# Editing a minibinder against a Streptomyces amidohydrolase family protein

The target is a nicotinamide-nucleotide amidohydrolase family protein from Streptomyces, or possibly one domain of it. The site lies toward its C-terminus, where a strand and a helix present hydrophobic side chains bordered by charged ones.

Target sequence: MTEAARVLALLAERGQTLAVAESLTGGLVAAELTGVPGASASFRGSVTAYATALKHELLGVDEALLAERGAVDPEVASQMAAGVRARLGADWGIATTGVAGPDPQDGQPVGTVYVAVAGPAGTVAGSAGEASPTGSPAGSRAGSPTGKVVPLRLNGDRGEIRRESVRIVLALLHGELSGNARAQDTEQNGGN

Starting binder, 64 residues: DDDDDDIDYAVIRIIDPDGTEQIYIVRYNKSAEPIEENLVYYPDPTPEQRERVLRALREELRRQ

Here is the predicted structure of the unmutated complex.
Amino acid sequence: MTEAARVLALLAERGQTLAVAESLTGGLVAAELTGVPGASASFRGSVTAYATALKHELLGVDEALLAERGAVDPEVASQMAAGVRARLGADWGIATTGVAGPDPQDGQPVGTVYVAVAGPAGTVAGSAGEASPTGSPAGSRAGSPTGKVVPLRLNGDRGEIRRESVRIVLALLHGELSGNARAQDTEQNGGN
Amino acid sequence: DDDDDDIDYAVIRIIDPDGTEQIYIVRYNKSAEPIEENLVYYPDPTPEQRERVLRALREELRRQ
């Protein structure tokens, strides 16, 4: 079973939706997801914000940040994920930005990639229900969605870097959807 | 692709003593021993964090 299939199965089980923002991967994340039968139950759509300015115009990434640090930046990736989540009205957003090559970009060497996930506000696993203790309406937690960014230094040619970025962003999302049950401090077995 | 279908990824969360959460993604081969030379980490952990990440990875793999 592919990572895309695992992600979509978990999203369907949770009744949640996904939006995707892509740069270096150029639509490959969306293609991987839509290749799974039944993806439309959870996948809402994607934005390929390939030109740097479109990250601001389409996804609301801070314009000063883009001018200062360029498109290949962990905070840019984080804002892309949050922006596509909000714009497409999804529960989850994921993003990829980076340098597939053959030339460096934004002062970053080939293989520099950031993948990001933005989920429902910091109560993802235990907070989905309005009937939960204290409730967690979006208004009371506006501006604090769950967000993670992972920096990558990938090897290989342009195609390999793009494909690996797809696998890793989907693995990151898969971990957010399932890993909460098993994510622990390394001292879990009585440590040394 | 030309890599074995045995490549998979594990997402490892480490909570530091100060409460900070760090996320590592570890690329591994399901047919190989999970030793340092067979793993790729995203991002690379510090030497101190590396043993914590590896221990957590091995525990996660036992559950599979």

All structures and binding effects described here were predicted by computation, and none was measured.

Initially, binder Tyr9, Ile25 and Tyr42 covered the hydrophobic patch, while binder Arg27 paired with target Glu164. Each step edited the template, meaning the best design so far.

## Step 1: Ile15Thr, Ile23Met and Tyr42Met

Ile15Thr, Ile23Met and Tyr42Met were together predicted to destabilize the complex greatly. Binder Tyr42 had rested against target Leu152, Leu154 and Ile168, and Ile23 against target Lys148, while Ile15 had no lasting partner. The variant had no reliable pose, and no single edit could be blamed.

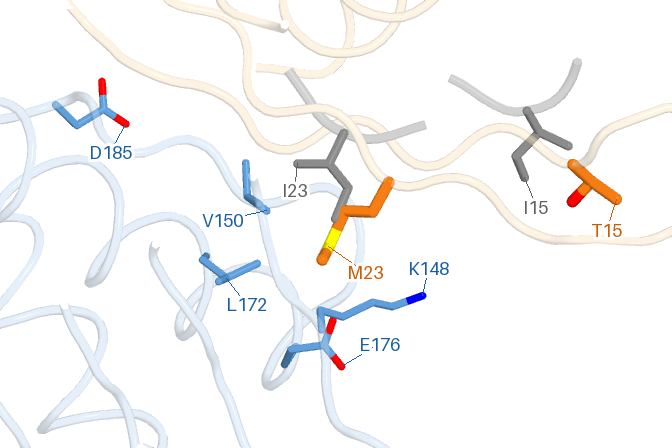
Ile23Met and Ile15Thr near target Lys148, Val150 and Asp185, with old side chains gray, new ones orange and target residues blue. Here and below, any dashes link polar atoms that lie close in one sampled model; the discussion ignores those that don't recur across predictions.

## Step 2: Asp8Glu

With Asp8Glu, computed binding went down. Either acid formed a salt bridge with target Arg6 and sat near the similarly charged target Glu3. The binder shifted, perhaps to accommodate the longer side chain, but the contacts did not explain the loss.

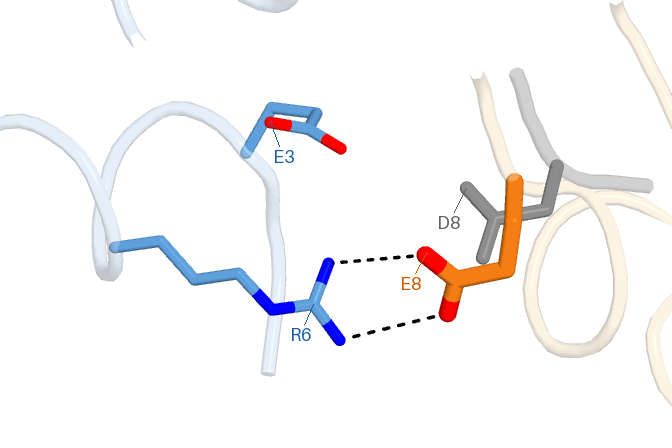
Asp8Glu beside target Glu3 and Arg6.

## Step 3: Asp8Ser

The Asp8Ser variant was predicted to bind worse. Serine made no lasting contact, and the binder shifted. The bridge to target Arg6 may have been worth more than relief from repulsion by target Glu3.

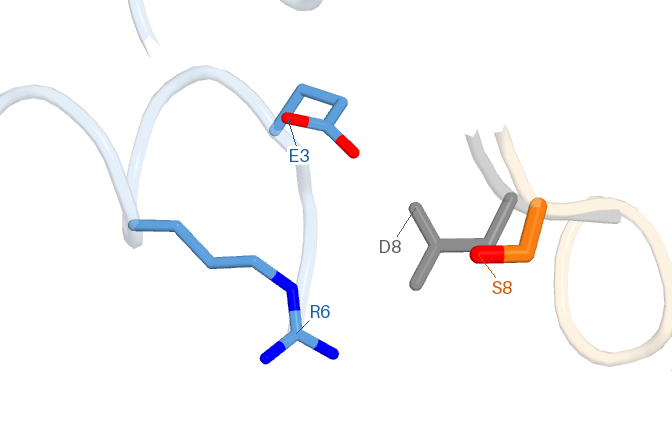
Asp8Ser with target Glu3 and Arg6.

## Step 4: Ile23Trp

Ile23Trp was predicted to impair binding severely. Isoleucine had lain against target Lys148, whereas the variant could not be placed reliably. The indole ring was plausibly too bulky for this spot.

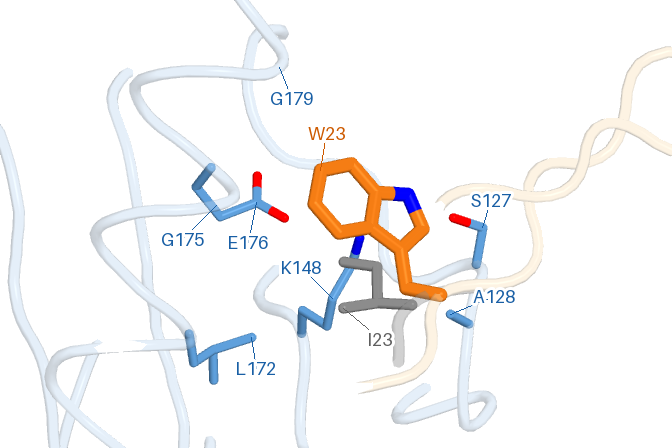
Ile23Trp among target Lys148, Leu172 and Glu176.

## Step 5: Tyr9Glu, Arg55His and Arg63Glu

Combining Tyr9Glu, Arg55His and Arg63Glu gave a design far inferior by the score, with no dependable pose. Binder Tyr9 had hydrogen-bonded to target Glu164 and covered Arg167, Ile168 and Ala171. Glutamate would sacrifice that ring and put two acids together, a likely but unisolated cause. Binder Arg55 had lacked a steady contact, and Arg63 had sat near target Arg182.

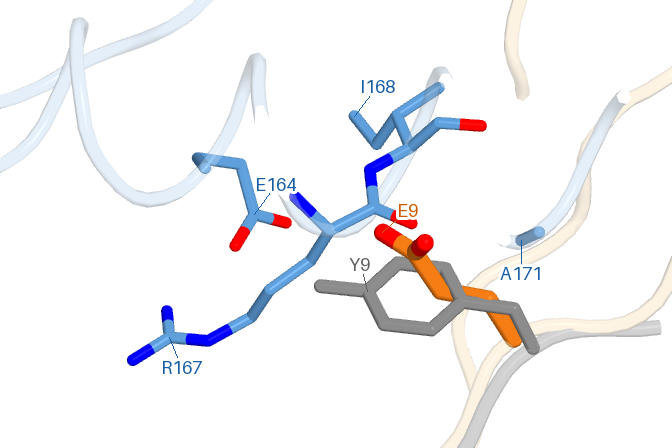
Tyr9Glu, laid onto the earlier design's pose, with target Glu164, Arg167, Ile168 and Ala171.

## Step 6: Arg13Glu

Arg13Glu was predicted to stabilize the complex, and this variant became the template. Arginine had paired with target Glu176 but lain near the positive Lys148. Glutamate, although close to Glu176, bridged to target Lys148 and Arg182 and hydrogen-bonded to Asn180.

The pose shifted, and the backbone of binder residue 13 bonded to that of target Ala181 and Ala183, as neighboring strands do in a sheet. Binder Ile15 reached target Gln184, while binder Glu21 lost its bridge to Lys148. Matching the two positive charges probably helped the target's C-terminal segment settle alongside the binder's first strand.

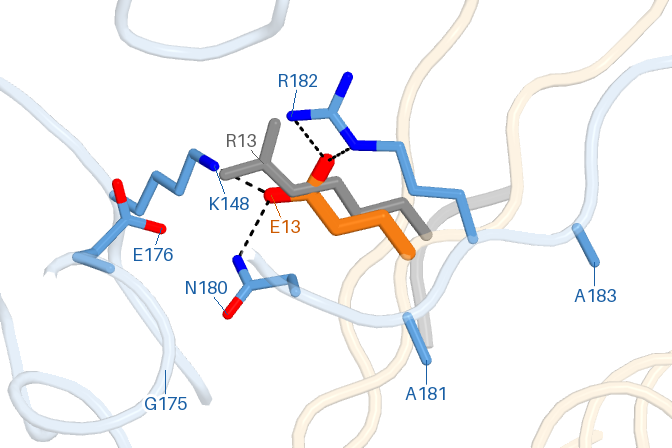
Arg13Glu with target Lys148, Glu176 and Asn180 through Ala183.

## Step 7: Asp8Glu, Val11Pro, Asp16Phe and Tyr42Glu

Computed binding fell steeply with Asp8Glu, Val11Pro, Asp16Phe and Tyr42Glu. The binder adopted a different pose, with Glu42 near target Lys148 instead of the leucines and Glu8 parted from target Arg6. Binder Pro11, which has no amide hydrogen, lost the backbone bond to target Ala181, and position 16 remained unengaged. Several of these losses may have contributed.

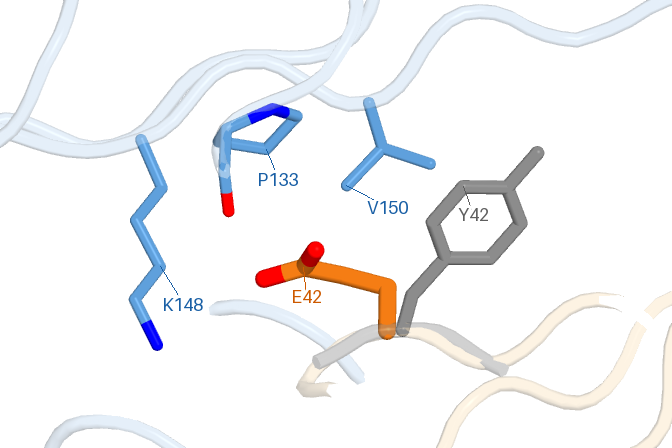
Tyr42Glu near target Lys148 and Val150, with the old binder laid onto the new pose.

## Step 8: Asp4Glu, Tyr9Lys and Ile15His

A variant carrying Asp4Glu, Tyr9Lys and Ile15His was predicted to bind far worse, and its placement was uncertain. Binder Asp4 had only grazed target Arg167, while Ile15 had adjoined target Ala183 and Gln184. Trading the binder's Tyr9 ring for a positive charge near Arg167 was one possible cause.

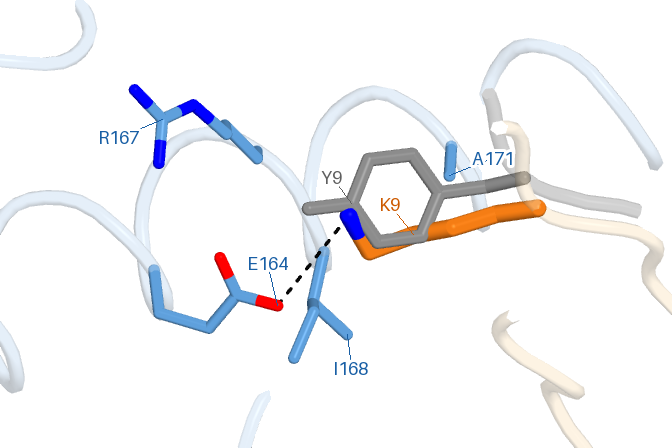
Tyr9Lys beside target Glu164, Arg167 and Ile168.

## Step 9: Val11Ala and Arg52Leu

Val11Ala and Arg52Leu were jointly predicted to improve binding, and both were kept. Alanine gave up valine's packing against target Leu172, Gly175 and Asn180 but retained the backbone bond to Ala181. Binder Leu52 settled against target Asp185, which arginine had merely brushed, and binder Ile25 reached target Ala171. The smaller side chains may have allowed a closer fit.

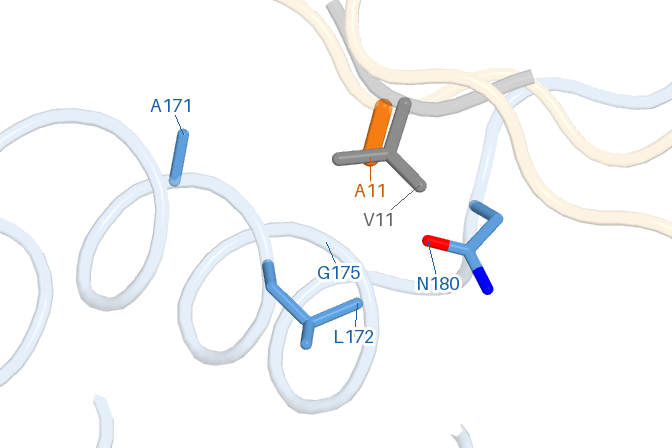
Val11Ala near target Ala171, Leu172, Gly175 and Asn180.

## Step 10: Ile15Thr, Pro17Lys, Tyr41Ile and Glu48Arg

With Ile15Thr, Pro17Lys, Tyr41Ile and Glu48Arg, computed binding went up, and all four entered the template. Binder Arg48 made a new salt bridge to target Asp185, and Lys17 touched target Glu187 as well as Asp185. Binder Thr15 lost contact with target Arg182 but kept its backbone bonds to Ala183 and Asp185, while position 41 stayed unengaged. Positive charge likely suited this acidic stretch, though no edit was tested alone.

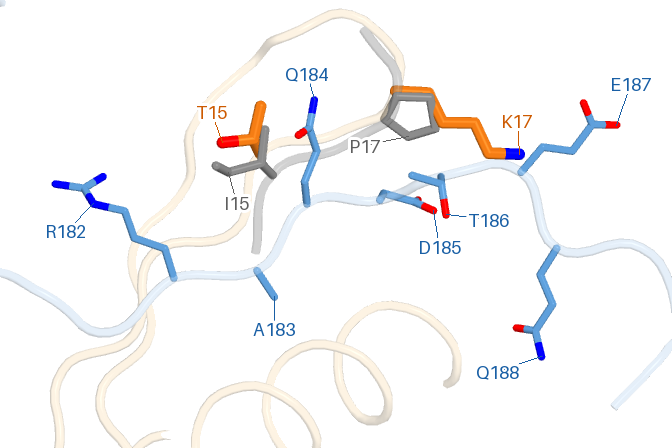
Ile15Thr and Pro17Lys along target Arg182 through Gln188.

## Step 11: Glu13Pro

Glu13Pro was predicted to destabilize the complex strongly. The bridges from this position to target Lys148 and Arg182 vanished, as did the backbone bonds from binder residues 11 and 13 to target Ala181. Binder Glu21 regained Lys148, apparently too little to offset losing both a charge and a backbone hydrogen-bond donor.

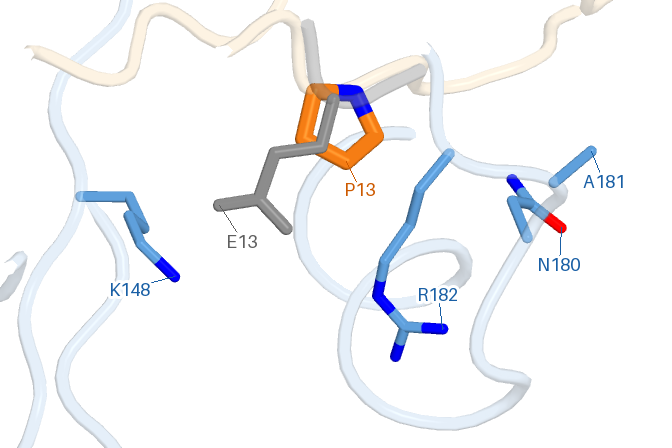
Glu13Pro with target Lys148, Ala181 and Arg182.

## Step 12: Ile23Val, Ile35Glu and Tyr42His

The design with Ile23Val, Ile35Glu and Tyr42His was superior by the score and became the template. Binder Val23 added target Val150 to its contacts with Lys148 and Leu172, and binder Gln22 hydrogen-bonded to the backbone of target Val149. Histidine kept only target Leu152 among tyrosine's partners, and position 35 remained off the interface. A snugger second strand may have outweighed the lost packing.

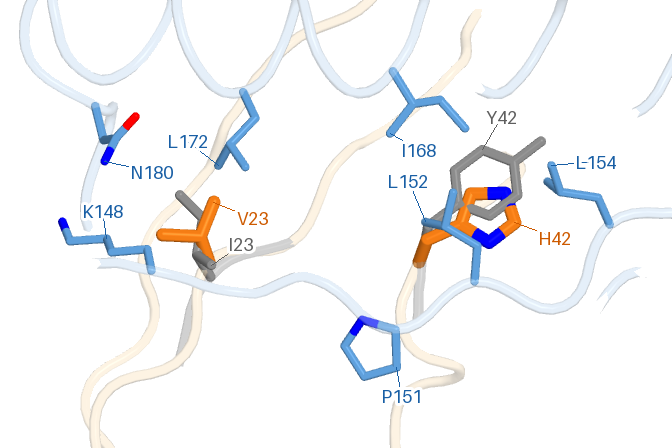
Tyr42His and Ile23Val with target Lys148, Leu152, Ile168 and Leu172.

## Step 13: Ile25Gln and Leu52Gln

Ile25Gln with Leu52Gln was predicted to impair binding greatly, leaving no trustworthy pose. Binder Ile25 had nestled among target Val150, Ile168, Ala171 and Leu172, and Leu52 against target Ala183 and Asp185. Burying a polar amide in the hydrophobic patch was probably costly, although either edit could have contributed.

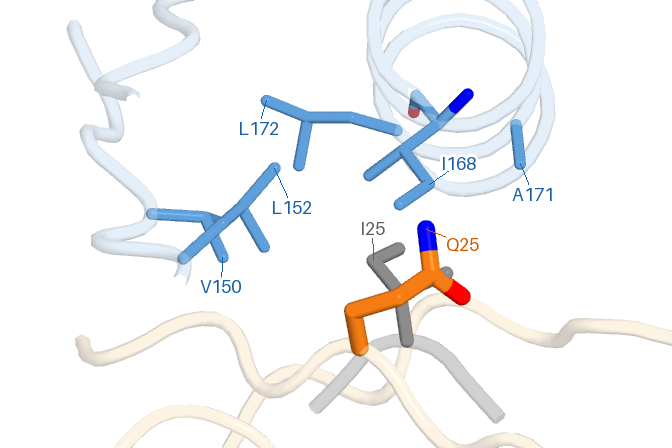
Ile25Gln amid target Val150, Ile168, Ala171 and Leu172.

## Step 14: Ala11Val, Glu13Arg, His42Gly and Arg48Glu

Ala11Val, Glu13Arg, His42Gly and Arg48Glu sent computed binding sharply down, and the pose was unresolved. The charge reversals would replace salt bridges to target Lys148, Arg182 and Asp185 with likely repulsion. Glycine also removed the ring that had touched target Leu152, and valine restored bulk at binder position 11. These effects could not be separated.

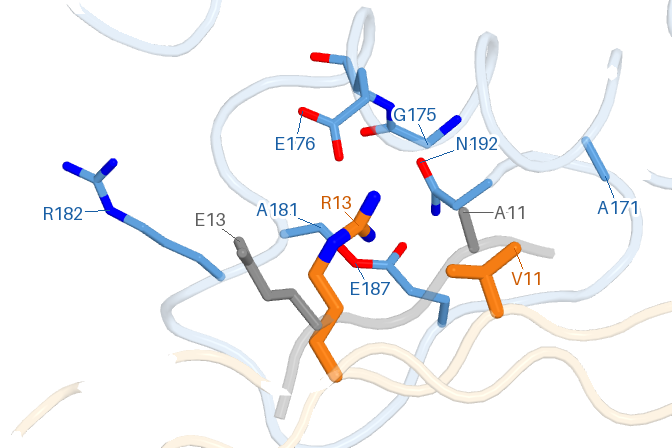
Glu13Arg and Ala11Val near target Gly175, Glu176, Ala181 and Arg182.

## Step 15: Glu13His, Val23Leu and Glu60Leu

After Glu13His, Val23Leu and Glu60Leu, the design was predicted to bind worse. Binder His13 preserved the backbone pairing but exchanged salt bridges for hydrogen bonds to target Lys148 and Asn180, possibly a weaker arrangement. Binder Leu23 lost target Leu172, and Gln22 lost target Val149. Binder position 60 touched target Ala181 as before.

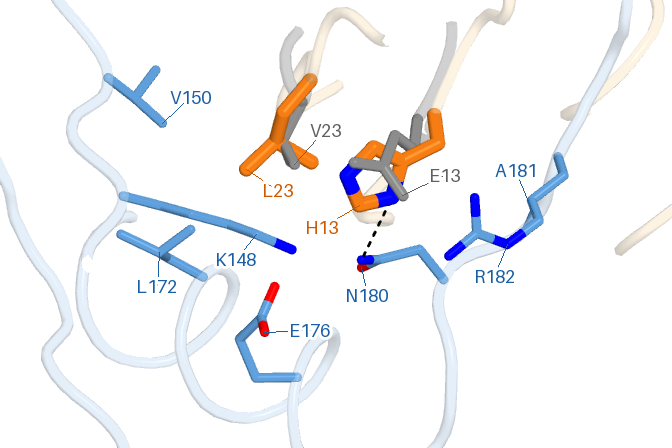
Glu13His and Val23Leu with target Lys148, Val150, Asn180 and Arg182.

## Step 16: Ile12Pro, Ile14Met, Arg48Tyr and Ala56Gly

Ile12Pro, Ile14Met, Arg48Tyr and Ala56Gly made the design far inferior by the score, without a credible pose. Binder Ile12 and Ile14 had lain against target Ala181 and Ala183, which binder Ala56 also grazed. Proline and glycine may have weakened the binder's strand and helix, respectively, and tyrosine could not replace the salt bridge to target Asp185.

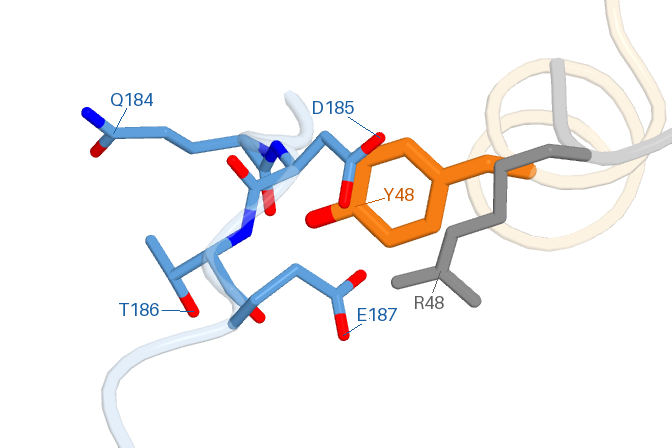
Arg48Tyr, laid onto the earlier design's pose, beside target Gln184 through Glu187.

## Step 17: Pro43Lys

Pro43Lys was predicted to destabilize the complex greatly. Lysine still touched target Pro151, but binder His42 moved from target Leu152 to Pro151. Binder Gln22 and Ile12 lost their contacts, though Ile41 gained target Ile168. Proline's rigidity may have held the loop and its neighbors in register.

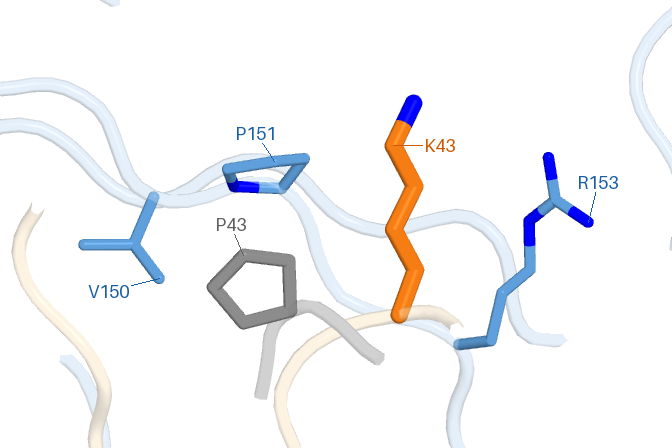
Pro43Lys near target Val150, Pro151 and Arg153.

## The final design

The best design came from step 12 and carried the edits of steps 6, 9, 10 and 12. It was predicted to bind far better than the start, with a confidently modelled interface.

Final sequence: DDDDDDIDYAAIEITDKDGTEQVYIVRYNKSAEPEEENLVIHPDPTPRQRELVLRALREELRRQ

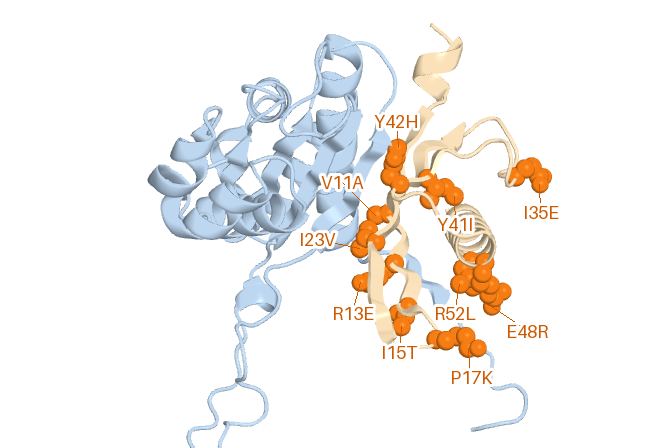
The final complex, with the target pale blue, the binder pale orange and side chains that differ from the start as orange spheres.

## What this target wants from a binder

The predictions favored backbone pairing between binder residues 11, 13 and 15 and target Ala181, Ala183 and Asp185. They also favored complementary charges: binder Glu13 for target Lys148 and Arg182, Asp8 for target Arg6 and, less certainly, Lys17 and Arg48 near target Asp185.

On the hydrophobic patch, the preferred designs retained an aromatic ring at binder position 9, an aliphatic side chain at 25 and proline nearby at 43. Binder Ala11, Val23, His42 and Leu52 were favored only as parts of combined edits.

The predictions argued against proline in the pairing strand, bulk at binder position 23 and positive charge at 13. Combined edits also suggested avoiding charge at 9 and a polar side chain at 25.